Engineer: The target is an SMI1/KNR4 family protein from Actinomycetes: MMIHLPEGSWWDWDVVEWNAGRLCLGAGHDLSYAHHLELVLTDPVWVSCPAAFQDPVFRDPAPDEVRLLADQLGETPPVVLAFDADAGGARPAACLIAAGRLDILQGAVYRYWRELAAGERLAPGVRPPSA

The starting design is a 77-residue minibinder: SKEEQEQRNFVEALARVFRVMTKPIRKEKREGNPEKALEMLEEQMAIFKKEVKPKNEEMKKLFKDTKEELLELVKSD

Computed backbone of the complex, before any changes:
Amino acid sequence: MMIHLPEGSWWDWDVVEWNAGRLCLGAGHDLSYAHHLELVLTDPVWVSCPAAFQDPVFRDPAPDEVRLLADQLGETPPVVLAFDADAGGARPAACLIAAGRLDILQGAVYRYWRELAAGERLAPGVRPPSA
Amino acid sequence: SKEEQEQRNFVEALARVFRVMTKPIRKEKREGNPEKALEMLEEQMAIFKKEVKPKNEEMKKLFKDTKEELLELVKSD
């Protein structure tokens, strides 16, 4: 599926979290050890992307990609996210993620402990300093 | 402690800056744009310093050393 991101410069991406039932991609507009956009994929069943990448171009999945998923998974999942991204090589990385649901979340997410304003969050695993 | 956690966070954040910045620097150099690579580096290091502030002499040295290493990458042949 082709998605439309909110207005903003979302150039720096990485996998923030991948566990049972959830894959989160974080996107930021600077290197402040925070991100300001998340793509949250619930029940990911196919994941092919670099752990970190830049400047993704989202697109509809190609017919071959749709057939691959149907052949390998026995069905086409409700969400198929396809994109090409710069992972540092000579050519863009072709990426494909299939899942049960996609949510797009805006808001600052800090990857280190800090006091939060309304609407801000901490990344998974960030905890207050121990006494 | 708070100080130990702040130190670890700073080290981790700066390591990420290093890893992320090497890719666009190499790309701009390959395309013949070393001045753009320098501009990108200076901008991102300034933002990092402002937002993830070095709070002691060890952090300041690490920031300086990391920036110098990336500057060398910009300038190397």

How does it sit?

Analyst: Every structure and binding effect here comes from a prediction, not a laboratory test. The binder's first helix lays V17, V20 and M21 against target L31 and pairs R16 with target D12 and D14. Its second helix meets the target loop from D30 to S32.

Engineer: Binder R16 makes those salt bridges, and Q44 hydrogen-bonds to the backbone of target L31. How does R16→E/Q44→M alter the interaction?

Analyst: The predicted interaction is diminished, and no reliable pose emerges. Glutamate probably repels the aspartates, and methionine cannot replace the hydrogen bond, but their effects aren't separated.

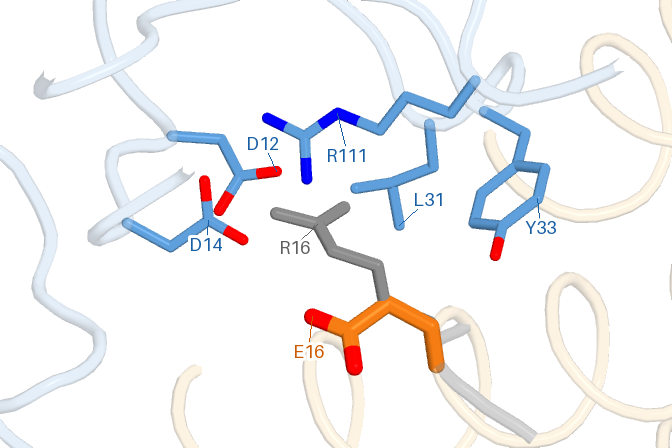
R16→E laid onto the earlier pose, with the old side chain gray, the new one orange, and target residues including D12, D14 and R111 blue. Throughout, dashed lines are the polar contacts of just the one model drawn; the discussion ignores those that don't recur across predictions.

Engineer: Binder E12 grazes target Y33, and E51 rests on target S32. Does E12→Q/E51→N help or hurt?

Analyst: It hurts in the prediction, leaving the binder's placement uncertain. Both changes remove negative charge, though these modest contacts don't explain the loss.

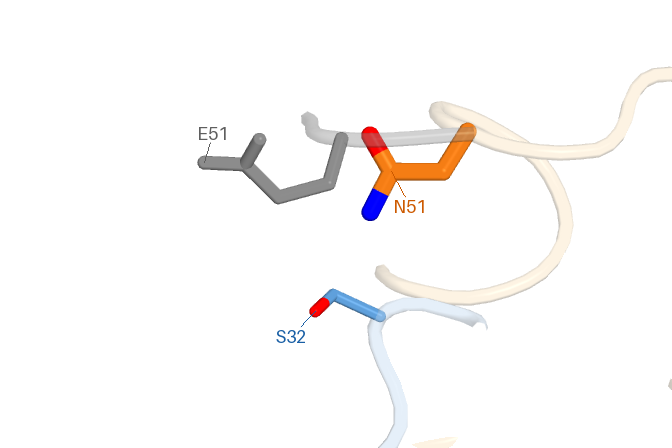
E51→N beside target S32.

Engineer: Binder V17 sits against target L31. What's the likely effect of V17→A?

Analyst: Likely a large gain in binding, making this candidate the incumbent, the design that further changes build on. Alanine only brushes L31, while binder V20 reaches target D12, K23 meets target Q54, and K27 forms a salt bridge with target D55. Despite some lost contacts elsewhere, the smaller side chain may let the helix settle better.

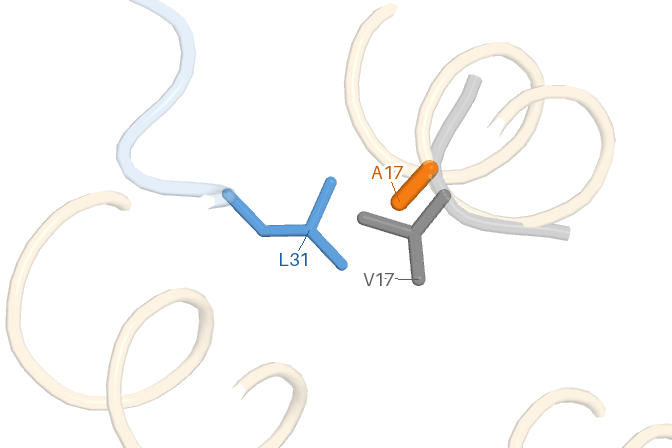
V17→A beside target L31.

Engineer: Binder M21 also leans on target L31. Is M21→L an upgrade?

Analyst: No, it's a large predicted downgrade. Leucine still touches L31, but target Q54 trades binder K23 for P24. Branching may fit here less well than flexible methionine.

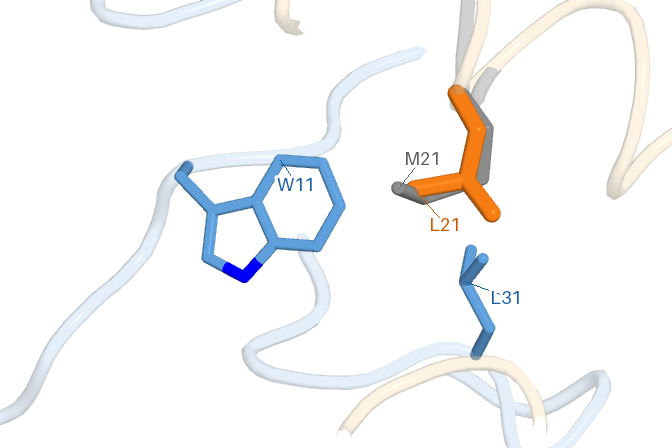
M21→L with target W11 and L31.

Engineer: Binder Q44 touches target D30 and bonds to the L31 backbone. Is Q44→Y predicted to bind more strongly?

Analyst: No, it appears to bind far more weakly, with no dependable pose. The ring is probably too bulky to take the amide's place against this loop.

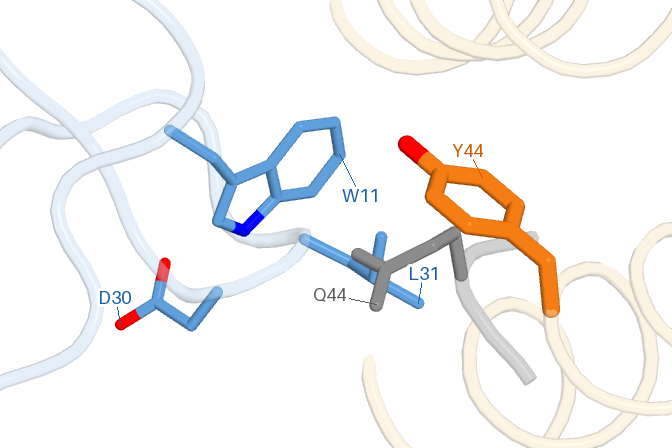
Q44→Y with target W11, D30 and L31.

Engineer: Binder K23 lies against target Q54, A87 and G88, and V52 against target Y33. What does K23→R/V52→A do to the interaction?

Analyst: The modelled interaction is greatly diminished. Arginine bonds to the A87 backbone, but A52 loses steady contact, and the second helix gives up contacts with target D30 and S32. That side may loosen, though neither change is isolated.

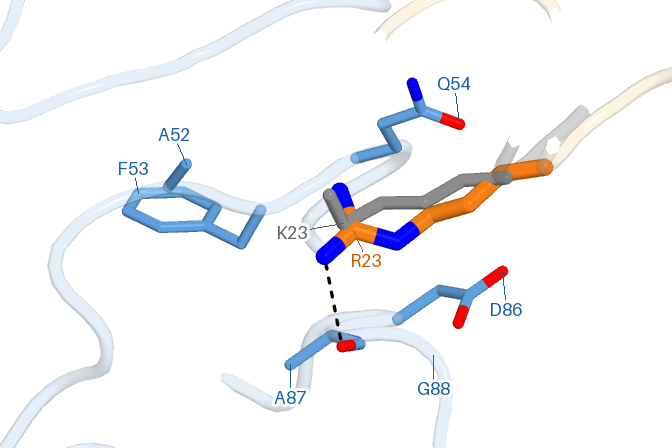
K23→R near target Q54, A87 and G88.

Engineer: Suppose the same lysine changes along with binder E12, which skims target Y33. Does E12→A/K23→R help or hurt?

Analyst: It's predicted to hurt. Alanine still skims Y33, and arginine keeps lysine's contacts while bonding to target A87's backbone, so the contacts offer no explanation.

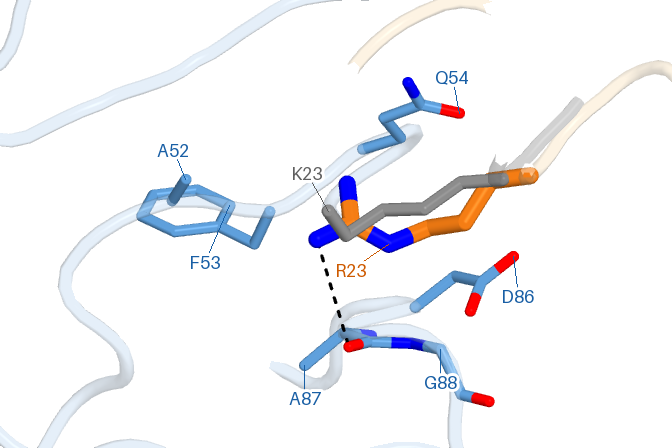
K23→R with target Q54 and D86 through G88.

Engineer: Binder K23 meets target Q54, A87 and G88, while Q44 holds target D30 and L31. What should I expect from K23→Q/Q44→S?

Analyst: A large expected loss in binding, and no clear placement. Shortening both side chains may weaken two separate footholds at once.

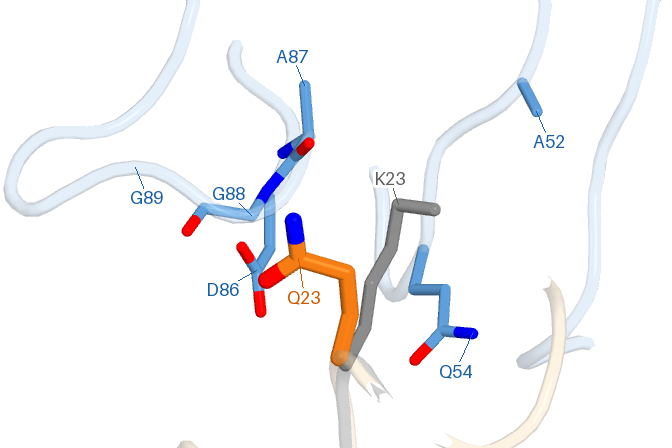
K23→Q laid onto the earlier pose, near target Q54, A87 and G88.

Engineer: Binder E12 hardly reaches target Y33, and binder F18 has no steady target contact. Is E12→A/F18→H an upgrade?

Analyst: No, it's a computed downgrade, with contacts unchanged. Histidine might disturb the binder's own packing, but E12→A appears in two losing candidates and could contribute.

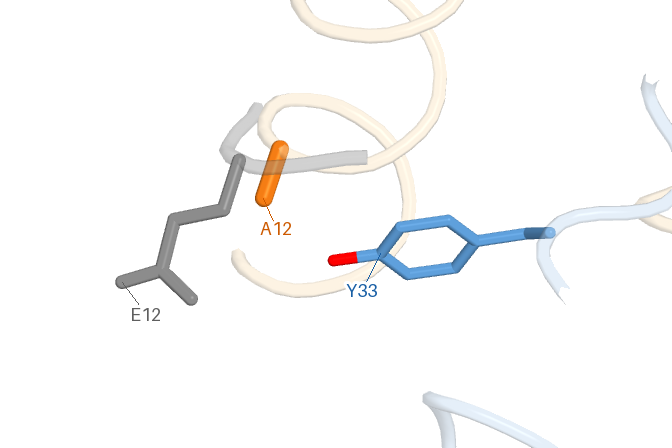
E12→A beside target Y33.

Engineer: Binder Q5 bonds to the backbone of target R127 and S130, and A13 touches target Y33. Is Q5→M/A13→W predicted to bind more strongly?

Analyst: No, it appears much weaker. Tryptophan adds contact with target Y112, while methionine stays on target P129 without the hydrogen bonds. Either those lost bonds or crowding by tryptophan could be responsible.

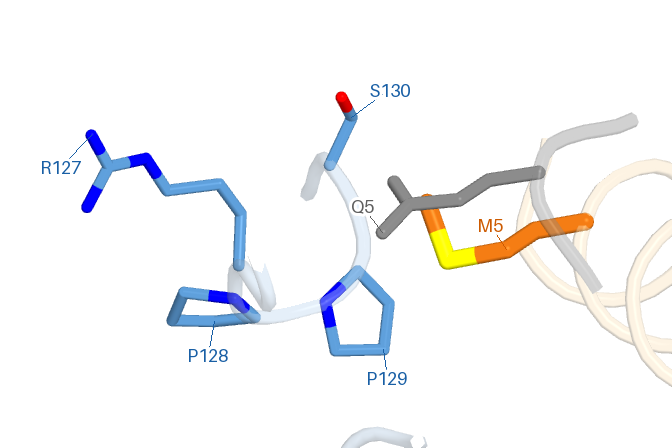
Q5→M with target R127 through S130.

Engineer: Binder R16 pairs with target D12 and D14, whereas binder R30 has no steady partner. How does R16→L/R30→P alter things?

Analyst: The predicted interaction is sharply diminished, with no trustworthy pose. Leucine cannot form the salt bridges, and proline may distort the helix.

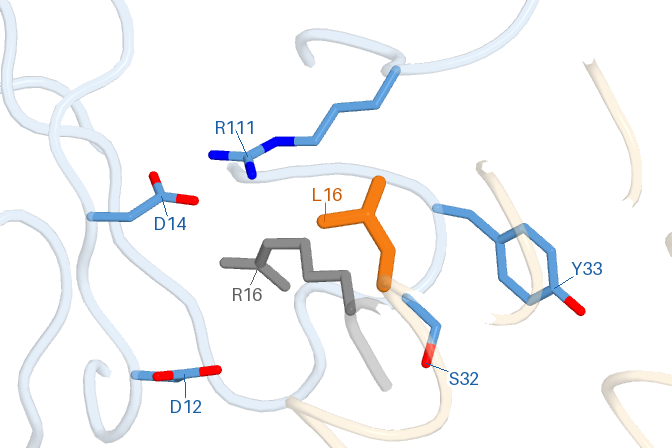
R16→L near target D12, D14, Y33 and R111.

Engineer: Binder P24 grazes target W11 and Q54, and binder E35 makes no lasting contact. Does P24→V/E35→A help or hurt?

Analyst: It helps in the prediction, and both changes join the incumbent. Valine only brushes W11, and A35 stays unengaged. Elsewhere some Q54 contacts go, but binder K27 forms a salt bridge with target D86, and R30 bonds to target G89's backbone. Removing proline may regularize the helix, though the credit cannot be divided.

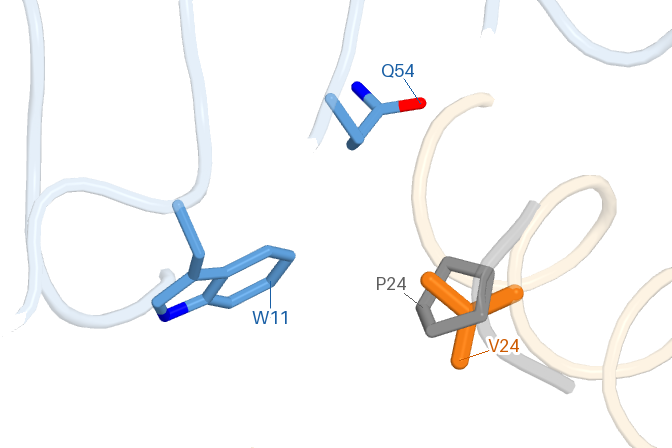
P24→V with target W11 and Q54.

Engineer: Binder Q44 now touches target W11, D30 and L31, keeping its backbone bond. What's the likely effect of Q44→N?

Analyst: Likely a loss in predicted binding. Asparagine touches only L31, without the bond, and binder K27 loses its bridge to target D86. The same amide, one carbon shorter, probably cannot reach.

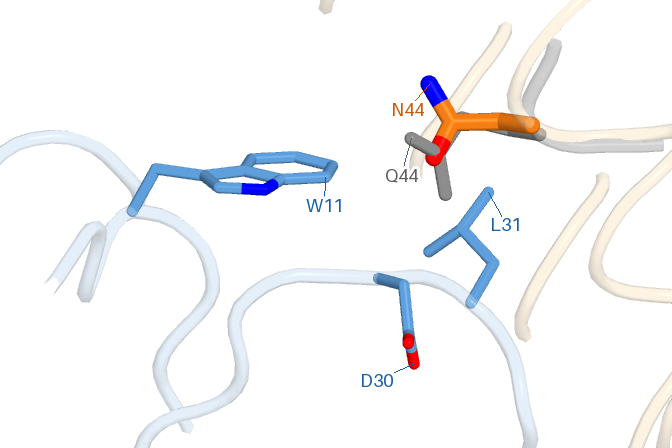
Q44→N with target W11, D30 and L31.

Engineer: Binder K23 now rests only on target G88, and binder M40 has no steady contact. Is K23→R/M40→R an upgrade?

Analyst: Yes, it's a predicted upgrade and the new incumbent. R23 hydrogen-bonds to target Q54 and lies against A87 and G88, while R40 grazes target W11 and binder V24 settles against that ring. Since K23→R also appears in two losing candidates, its value may depend on the altered helix or its accompanying change, or R40 may supply the gain.

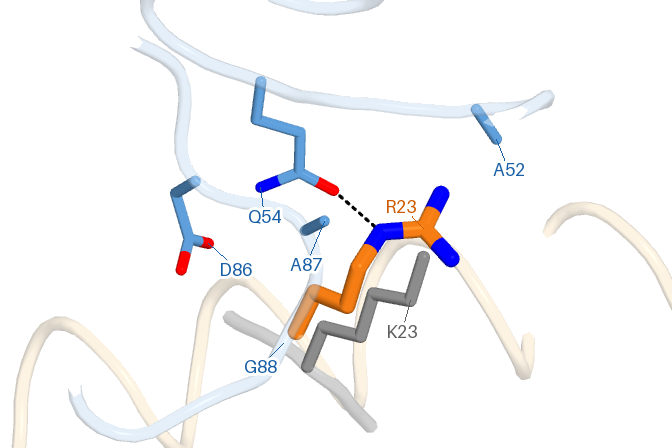
K23→R among target Q54, A87 and G88.

Engineer: Binder Q5 touches target P129 and bonds to the S130 backbone. Is Q5→F predicted to bind more strongly?

Analyst: No, it appears comparable, so the incumbent stays. Phenylalanine lies against target P128 and P129, perhaps offsetting the lost bond with ring packing.

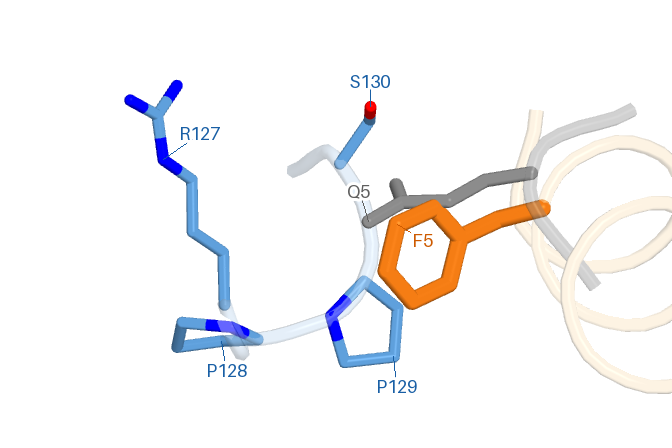
Q5→F with target R127 through S130.

Engineer: Binder K2 also touches target P129. How does K2→H alter the interaction?

Analyst: It leaves the modelled interaction about the same and isn't kept. Histidine retains that contact, suggesting a tolerant position, although binder R23 loses its bond to target Q54.

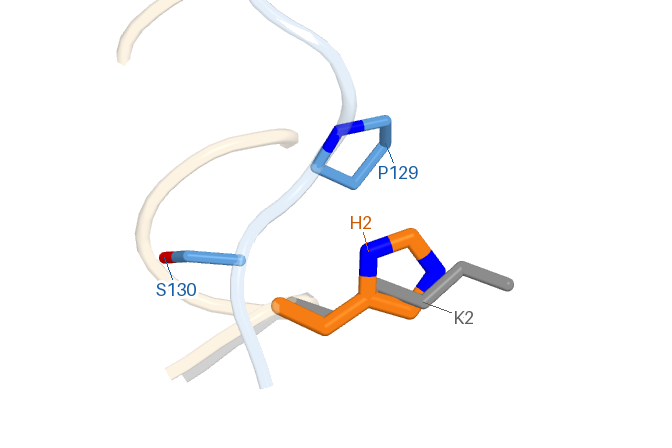
K2→H beside target P129 and S130.

Engineer: Binder R23 bonds to target Q54, and R30 now pairs with target D86 and bonds to the G89 backbone. Does R23→T/R30→Y help or hurt?

Analyst: It hurts predicted binding. Threonine touches Q54 without the bond, and tyrosine finds no steady partner. Losing reach and positive charge beside this acidic patch is a plausible cause.

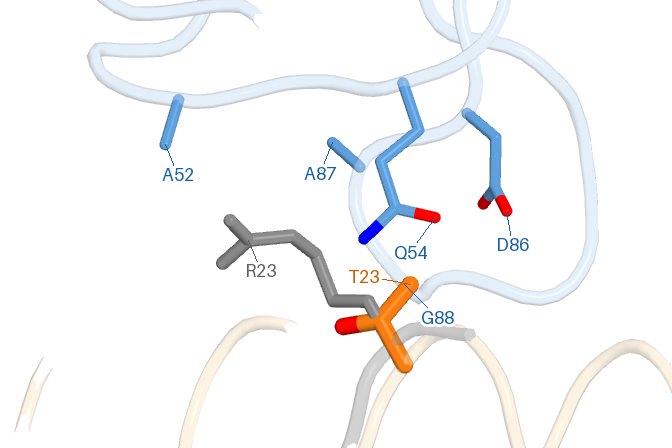
R23→T near target Q54, D86 and A87.

Engineer: Binder I47 sits on target D30 and S32. What's the likely effect of I47→L?

Analyst: A large computed loss in binding. Leucine merely brushes D30, and binder Q5 loses its bond to target S130. These side chains are isomers, so the position of the branch probably matters.

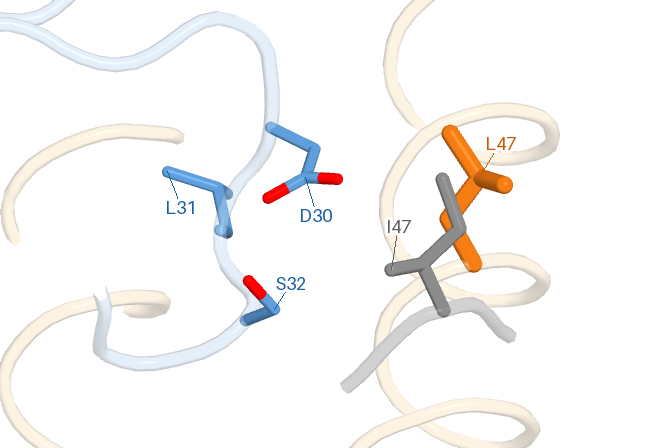
I47→L with target D30, L31 and S32.

Engineer: Binder F18 still lacks a steady contact, while R23 engages target Q54, A87 and G88. Is F18→H/R23→K an upgrade?

Analyst: No, it's a steep predicted downgrade. Lysine keeps A87 and G88 but drops the Q54 bond, H18 remains unengaged, and binder V24 loses its packing against target W11. That bond also disappears with K2→H at no evident cost, so lost packing, possibly within the binder too, may matter more.

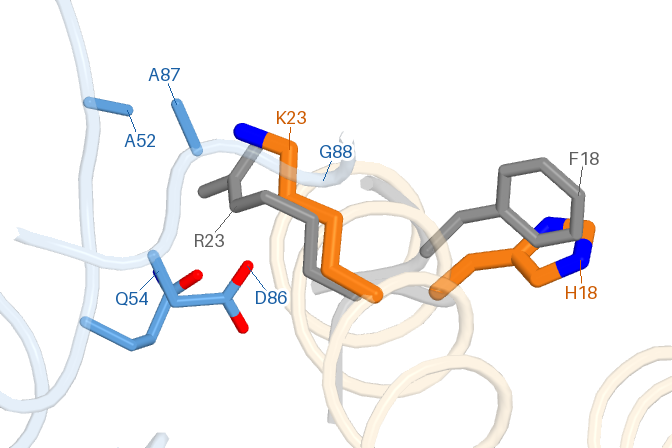
R23→K/F18→H, with target Q54, A87 and G88.

Engineer: Which design comes out best overall?

Analyst: The one carrying V17→A/K23→R/P24→V/E35→A/M40→R, which has a confidently modelled interface and is predicted to bind far better than the start: SKEEQEQRNFVEALARAFRVMTRVIRKEKREGNPAKALERLEEQMAIFKKEVKPKNEEMKKLFKDTKEELLELVKSD

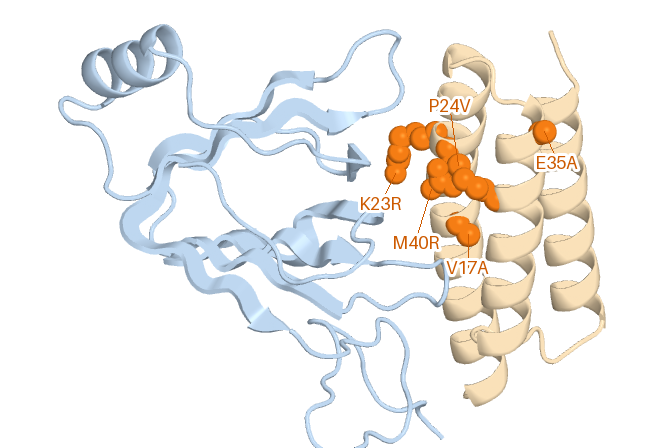
The final complex, with the target pale blue, the binder pale orange, and side chains differing from the start as orange spheres.

Engineer: What does this target want from a binder?

Analyst: The predictions favor closely fitted packing around target W11 and the D30 to S32 loop, supplied by binder V20, M21, V24, Q44 and I47. Single changes give the clearest evidence: small alanine at 17, flexible methionine at 21, isoleucine's branching at 47, and glutamine at 44 to reach the target backbone.

They also favor long, positive side chains facing the target's aspartates: binder R16 at D12 and D14, K27 at D55, and R30 at D86, with R23 beside target Q54 and no proline in that helix. This advice is less certain, resting on contacts and combined changes. Binder positions 2 and 5 tolerate some variation.

The predictions argue against removing those arginines, shortening or enlarging Q44, or treating leucine as a harmless substitute at 21 or 47.